# Mutating an antibody Fv against a putative repressor-like protein

The target is a putative repressor-like protein: MSIISERIQEALYAKDMKQSDLVEKTGISKSSISTYISGAFEPKQKNLYKIAKALNVDPSWLIGNDVPMDMEGNGLFSNYELASFAVKIRNDLEAQQLLKIYYNELTKENRKLLIEIAKGLSGN

The starting Fv, numbered sequentially along each chain: VH: QVHLEESGGGLVKPGGSLRLSCVASGFDFSRWPMSWIRQAPGKGLEWLSYINYNGDITSNADSMKGRFTISRDNARSSLYLQVHSLRVEDTAVYYCARIESLTSPAKDYVDHWGQGTLVTVSS VL: QSALTQPPSASGTPGQRVTISCSGSSSNIGAGFVHWYQQLPGTAPKLLIYSDRFRSSGVPDRFSGSRSGTSASLAISGLRSEDEADYYCAAGEKGKNNLVFGTGTKVTVL

Predicted complex (target, then binder):
């Protein structure tokens, strides 16, 4: 059993997904998905990325590297931590206002400046 | 190779304090939640404390609340446990533990352990 | 805090199958996954089985795990002398960032 096939199975189990859900989300044929899960064939890079996206896992994790499984948000928070912050944000009008300004009103340059200001206020 | 090395244990009198340290190597420490777990001689494993990857979220076992403080320094790849008001029943091997965090806390597990540091509390 | 319940001991002769039960509640095993740790004498614990049934790297396939409802089981088939160790199940609790460990089972190879 290849490391990729094992990690596909782990992710399906952890995410409470069936093989058919993976077929639907990736658009990859049922027969190909079946061979990737059994380990008969390994997905090439294009299909690997589709599978990682459908499972919402880090592609680097999927190929066997020692990184956390979930990389949603790409480096700052796990999915668990993001869900925890989402609960806090739901009840925090000032945080909601900040997010609206950030996404709806600031340029990319000014988003970077805002981050620098916030770092300065935090003591570095 | 994931490696976790605890230190700071030793002999201390009841009421004393210790600071336990754990130095991590072989992985990007700043991306992983961590815990402290202890084992009294001849006894089972007891979870003590949890800290998320950047230190924003911590939690402690109810029995240890107020006496144990977990912290981390990501620049030094180090995890700490400050232990106050030590009692004889705190005598144990203290383990540093790396946590694989999944979609729900009820699914989390320890994927790597250190070798432990012995704390002995005796008058 | 409650522990998960395990038998205190289990034994078998080389080649036999040994099973270890782990019993919890709807707030721990019933809400998440069960994990298993092996502790050889004088050493730190190590991950054996995670997420109910997946073997950690280097763990032979004679170790297997399962979970049903609020209970879980670890099976060791083809028992060998090097399997003599303490075994702990573990689970997280719903809504907390903790781990609840089982009471531990000493496996003896006769």
């Amino acid at each position: 059993m290849s490391i990729i096939s094992e990690r596909i199975q782990e992710a399906l189990y952890a995410k409470d997904m069936k093989q058919s859900d993976l077929v639907e989300k990736t658009g990859i044929s049922k027969s190909s998905i079946s061979t990737y899960i059994s380990g008969a064939f390994e997905p090439k890079q294009k299909n690997l990325y589709k599978i990682a996206k459908a499972l919402n896992v880090d592609p680097s994790w999927l190929i066997g590297n020692d990184v956390p499984m979930d990389m949603e948000g790409n480096g700052l928070f796990s999915n668990y931590e993001l869900a925890s912050f989402a609960v806090k944000i739901r009840n925090d009008l000032e945080a909601q206002q900040l997010l609206k300004i950030y996404y709806n009103e600031l340029t990319k340059e000014n988003r970077k400046l805002l981050i620098e200001i916030a770092k300065g206020l935090s003591g570095n | 190779q994931v490696h976790l090395e605890e230190s700071g244990g030793g002999l201390v009198k009841p009421g004393g304090s210790l600071r336990l340290s754990c130095v991590a190597s072989g992985f990007d420490f700043s991306r992983w939640p961590m815990s402290w777990i202890r084992q009294a001689p001849g006894k089972g494993l007891e979870w003590l404390s949890y800290i998320n990857y950047n230190g924003d979220i911590t939690s402690n076992a109810d029995s240890m609340k107020g006496r144990f403080t977990i912290s981390r320094d990501n620049a030094r790849s180090s995890l700490y446990l400050q232990v106050h008001s030590l009692r004889v029943e705190d005598t144990a091997v203290y383990y540093c533990a790396r946590i694989e965090s999944l979609t729900s806390p009820a699914k989390d597990y320890v994927d790597h352990w250190g070798q432990g540091t012995l704390v002995t509390v005796s008058s | 805090q409650s522990a998960l319940t395990q038998p205190p001991s289990a034994s078998g002769t080389p080649g036999q199958r040994v099973t270890i039960s782990c019993s919890g509640s709807s707030s721990n095993i019933g809400a998440g996954f069960v994990h298993w740790y092996q502790q050889l004498p004088g050493t730190a614990p190590k991950l054996l089985i995670y997420s109910d049934r997946f073997r950690s790297s280097g763990v032979p396939d004679r170790f297997s795990g399962s979970r049903s409802g609020t209970s879980a089981s670890l099976a060791i088939s083809g028992l060998r002398s090097e399997d003599e160790a303490d075994y702990y199940c573990a689970a997280g609790e719903k809504g907390k960032n903790n781990l609840v460990f089982g009471t531990g089972t000493k496996v003896t190879v006769l």

All structures and binding outcomes here are predictions from computer models of the complex, not measurements.

1. For this binder, heavy Y53K together with light L99W is predicted to help binding. Heavy Y53, in CDR-H2, has no lasting contact with the target, whereas the lysine forms a salt bridge with the target's E72 in a shifted pose. Light position 99, in CDR-L3, has no stable contact as either residue. The new charge pair is a plausible explanation, but neither mutation is tested alone. This mutant becomes the current lead.

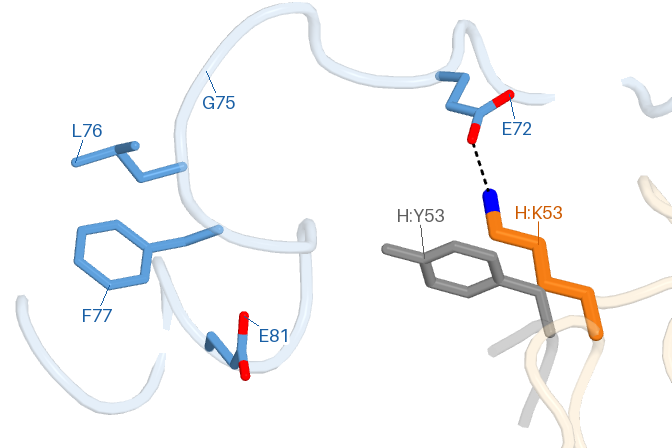
Heavy Y53K near the target's E72, L76 and F77, with the old side chain in gray, the new one in orange and target residues in blue. The close-ups each come from a single predicted structure, whose polar contacts are dashed; only those that persist from model to model count as bonds in the text.

2. Here's my read on heavy R31H: probably a loss in affinity. In the current lead, this CDR-H1 arginine forms salt bridges with the target's D58 and E72 and rests against its P68. Histidine keeps only the proline contact, and the pose moves. Being shorter and mostly uncharged, it is likely a poor partner for those acids. Heavy R31 stays.

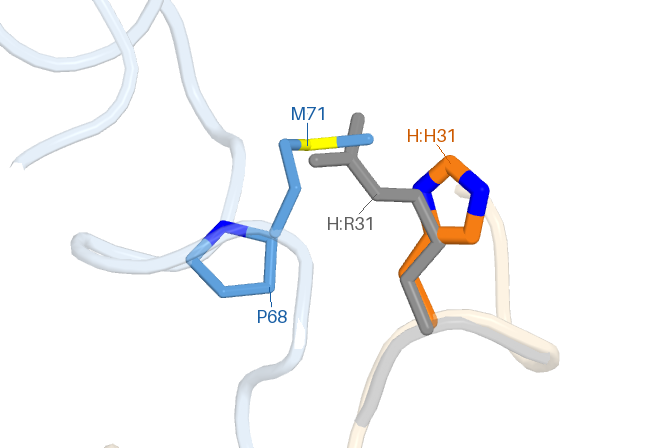
Heavy R31H with the target's P68 and M71, the old binder overlaid on the new pose.

3. Versus the current lead, the heavy S104V mutant is probably an equally good binder. This CDR-H3 serine only grazes the target's Y80, and valine makes no lasting contact, while nearby heavy L102 picks up contact with the target's A14. Little seems to depend on the serine, and the mutation is not kept.

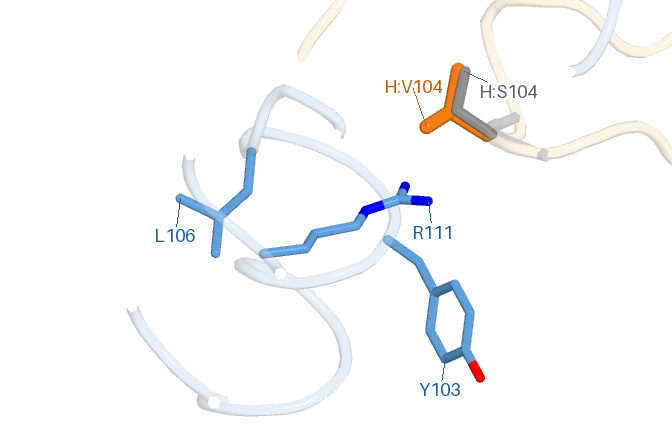
Heavy S104V with the target's Y103, L106 and R111, the old binder overlaid on the new pose.

4. The predicted effect of heavy R31F plus heavy L102M on affinity is detrimental. Phenylalanine still lies against the target's P68 but cannot pair with its D58 or E72. In CDR-H3, methionine meets the target's M69 just as leucine does. The pose shifts, and heavy K53 trades its salt bridge to the target's E72 for a hydrogen bond to the backbone of target G73. I suspect the lost charge pairs, though the methionine may contribute. Both mutations are dropped.

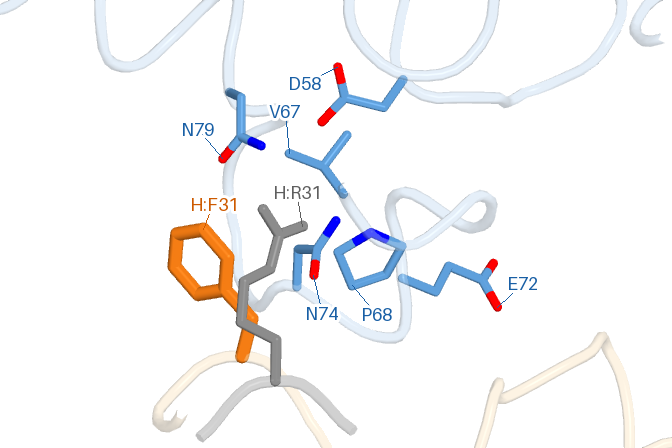
Heavy R31F with target residues including D58, V67, P68 and E72.

5. Next is heavy R98Y, whose modelled binding is far weaker than that of the current lead. Heavy R98, at the base of CDR-H3, forms a salt bridge with the target's D66. With tyrosine, the model cannot place the binder reliably, so there are no new contacts to interpret. Either the missing charge or the bulky ring could be responsible. The arginine stays.

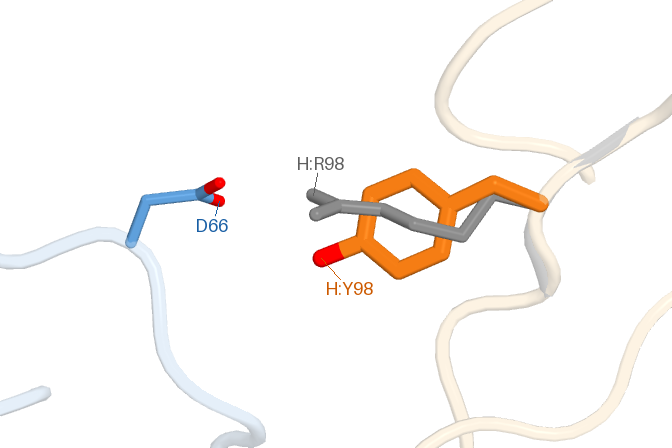
Heavy R98Y and the target's D66, with the mutant overlaid on the earlier design's pose.

6. For this binder, heavy R98Q is predicted to hinder binding severely. Again the model finds no trustworthy placement. Glutamine is flexible and polar but neutral, so ring bulk cannot explain both results. The likelier common cause is losing the salt bridge to the target's D66, although this arginine may also support the loop's shape. The lead is unchanged.

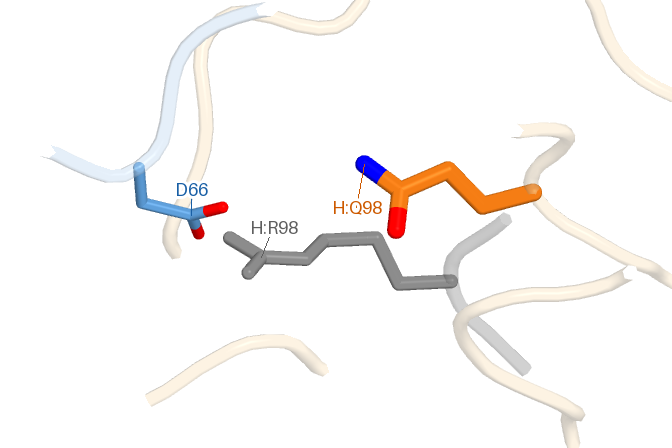
Heavy R98Q beside the target's D66.

7. My read on heavy K53R with heavy K107S: probably a loss in affinity. Arginine preserves the charge at heavy 53, yet in the shifted pose it merely brushes the target's G73 and misses the salt bridge to its E72. In CDR-H3, serine loses the hydrogen bond that heavy K107 makes to the backbone of target A14, presumably for lack of reach. Either loss could matter, and both lysines stay.

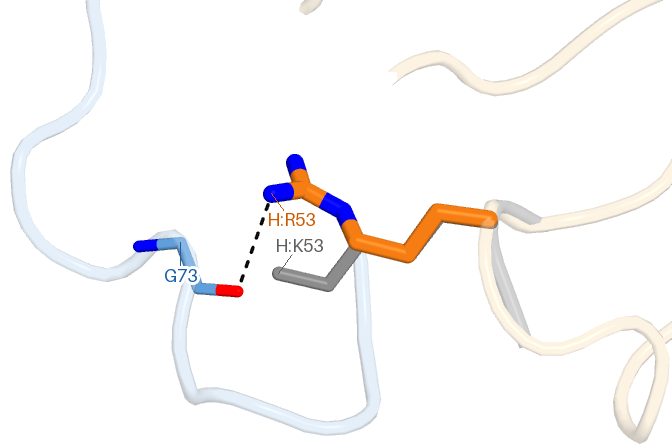
Heavy K53R near the target's G73, the old binder overlaid on the new pose.

8. The heavy L102F mutant probably binds about as well as the current lead. Leucine sits against the target's M69, and the larger ring touches both that methionine and the target's A14. The pose adjusts, bringing heavy R31 against the target's V67. These added contacts bring no predicted gain, suggesting that leucine is already large enough. It is retained.

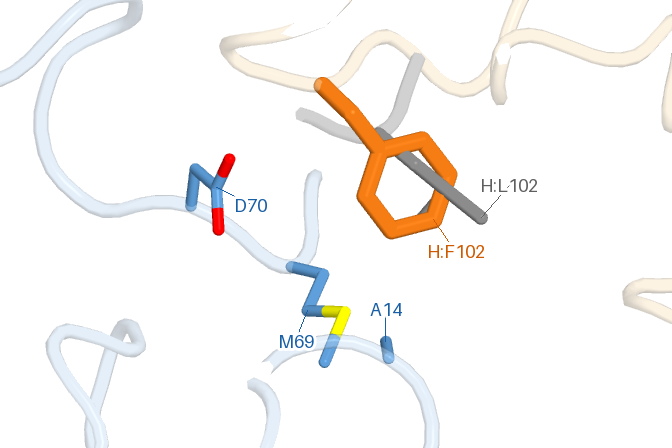
Heavy L102F among the target's A14, M69 and D70.

9. Effect on affinity of heavy R31T with light Y50K: none expected. Threonine keeps contact with the target's P68 but gives up the salt bridges to its D58 and E72. Light Y50, a framework residue, lies against the target's E10 and hydrogen-bonds to it, while lysine makes a salt bridge there instead. As the pose shifts, heavy D108 meets the target's Y80 and light N97 hydrogen-bonds to its S84. These gains may offset the missing arginine, or threonine may simply be tolerated. Neither mutation is carried forward.

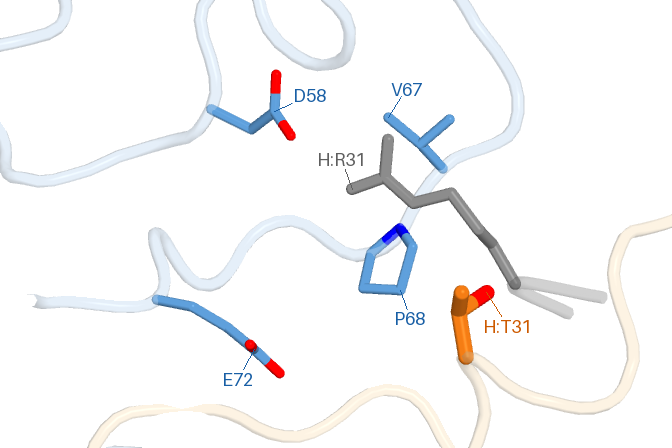
Heavy R31T with the target's D58, V67, P68 and E72.

10. With heavy E100H, predicted binding is stronger than that of the current lead. The CDR-H3 glutamate hydrogen-bonds to the backbone of target M69, whereas histidine only skims the target's W61, V67 and M69. The pose changes, and heavy K53 loses its salt bridge to the target's E72. The contacts do not explain the gain. One possibility is that a negative charge is unwelcome beside this greasy patch in an acidic stretch of the target. This mutant takes over as the lead.

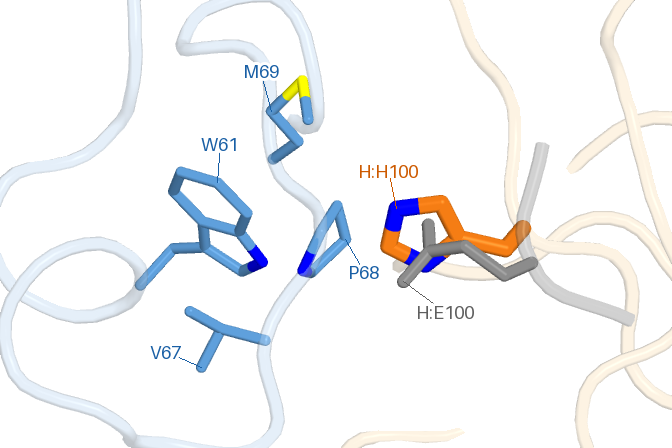
Heavy E100H next to the target's W61, V67, P68 and M69.

11. For this binder, heavy D108S with heavy Y109R is expected to help binding. Neither CDR-H3 position has a stable target contact before or after, but their neighbours gain some. Heavy H100 now hydrogen-bonds to the backbone of target M69, the backbone of heavy T103 hydrogen-bonds to target D70, and heavy K107 forms a salt bridge with target D16. The pair may work indirectly, by settling the loop or making it more positive near these acids. Both mutations join the lead.

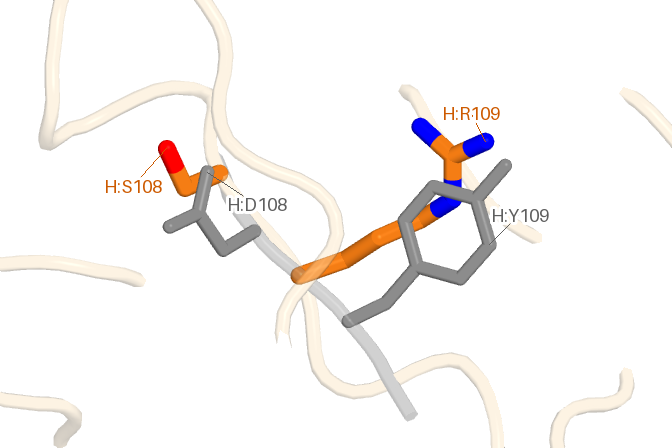
Heavy D108S and Y109R, with no target residue close enough to be drawn.

12. Here's my read on heavy I57T with light N98R: probably no real difference. In CDR-H2, the isoleucine rests against the target's E81, a contact the smaller threonine loses. Light position 98, in CDR-L3, holds no contact either way, though adjacent light N97 loses its hydrogen bond to the target's Y80. These contacts appear dispensable here, and the lead stays as it is.

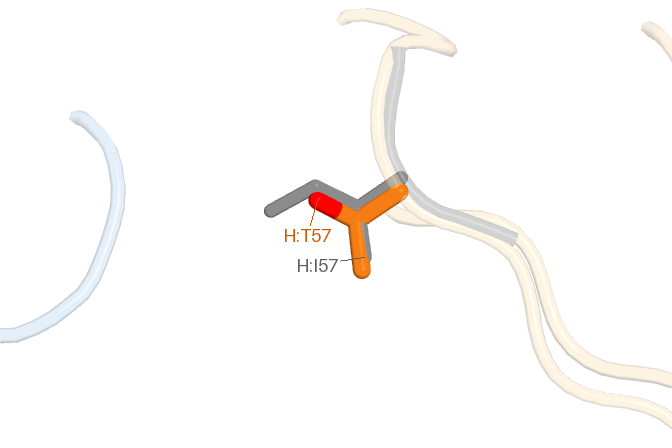
Heavy I57T, the old binder overlaid on the new pose, with no target residue near enough to show.

13. Versus the current lead, the mutant with heavy H100E and heavy T103K is probably the weaker binder. The restored glutamate hydrogen-bonds to the backbone of target M69, as histidine does. Lysine keeps the backbone hydrogen bond from heavy 103 to target D70 and touches target N79, but it loses threonine's side-chain bond to that aspartate and brings a positive charge near target K15. Light N97 also loses its bond to target Y80. Repulsion may hurt, but so may undoing the earlier histidine gain. Neither mutation is kept.

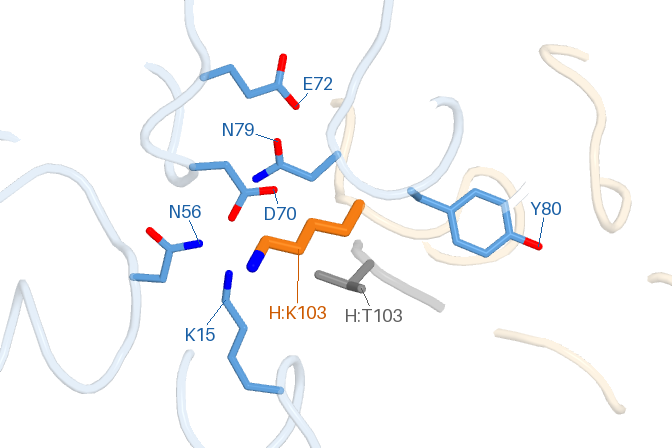
Heavy T103K with target residues including K15, D70 and N79.

14. Expected effect of light Y50T on affinity: detrimental. Tyrosine both covers the target's E10 and hydrogen-bonds to it, while threonine hardly reaches it. Heavy T103 gains contact with target K15 but loses its backbone bond to target D70, and heavy D111 ends up near the like-charged target D66. Reach seems to matter at light 50, which would also fit the long lysine being tolerated earlier. The tyrosine stays.

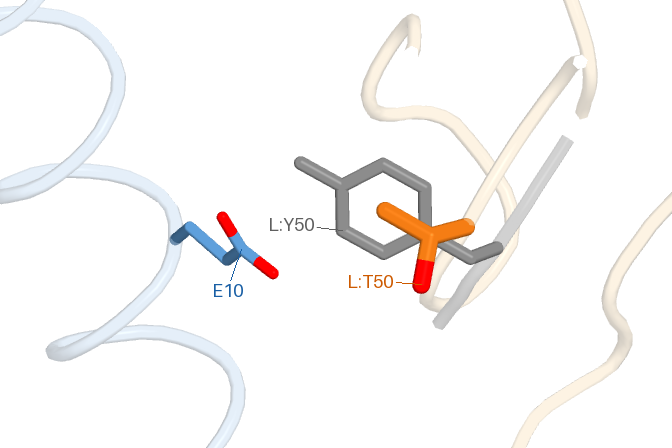
Light Y50T beside the target's E10.

15. For heavy N54G with light N98R, modelled binding is on par with that of the current lead. Glycine removes the CDR-H2 asparagine's hydrogen bond to the backbone of target L76, and light 98 again makes no lasting contact. The pose moves, and heavy N52 and heavy I57 both let go of the target's E81. This edge of CDR-H2 apparently contributes little, and the mutations are not adopted.

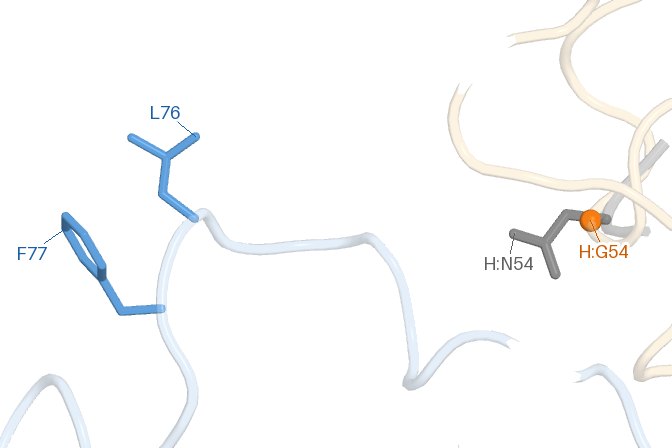
Heavy N54G near the target's L76 and F77.

The best design overall is mutant 11, which carries heavy Y53K, E100H, D108S and Y109R plus light L99W. It has a confidently modelled interface and is predicted to bind far better than the starting Fv.

Its sequence is: VH: QVHLEESGGGLVKPGGSLRLSCVASGFDFSRWPMSWIRQAPGKGLEWLSYINKNGDITSNADSMKGRFTISRDNARSSLYLQVHSLRVEDTAVYYCARIHSLTSPAKSRVDHWGQGTLVTVSS VL: QSALTQPPSASGTPGQRVTISCSGSSSNIGAGFVHWYQQLPGTAPKLLIYSDRFRSSGVPDRFSGSRSGTSASLAISGLRSEDEADYYCAAGEKGKNNWVFGTGTKVTVL

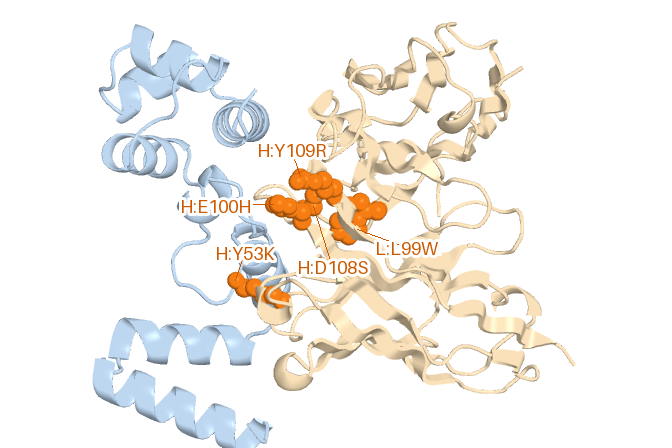
The final complex, with the target in pale blue, the binder in pale orange and side chains that differ from the start as orange spheres.

So what does this target want? The predictions favor long, positive side chains facing its acids: above all heavy R98 at target D66, with heavy R31 at target D58 and heavy K107 at target D16. Along the same loop as target D66, they favor histidine over glutamate at heavy 100, a hydrophobic leucine or phenylalanine at heavy 102 against target M69, and a small hydrogen-bonding threonine at heavy 103 for target D70. Heavy S108 and R109 are favored as a pair, apparently indirectly, as are heavy K53 and light W99, although neither has a steady contact in the final model.

The target's helix from Q9 to A14 seems to want a long polar side chain at light 50 to reach its E10. Light F33, D52, R53 and F54 surround the target's Y13, and heavy W32 covers its D66 to P68, but these residues are untested. Heavy 54, 57 and 104 look forgiving. The predictions argue against removing the charge at heavy 98, putting histidine at heavy 31 or shortening light 50 to threonine, and, more tentatively, against a lysine at heavy 103 beside the target's K15.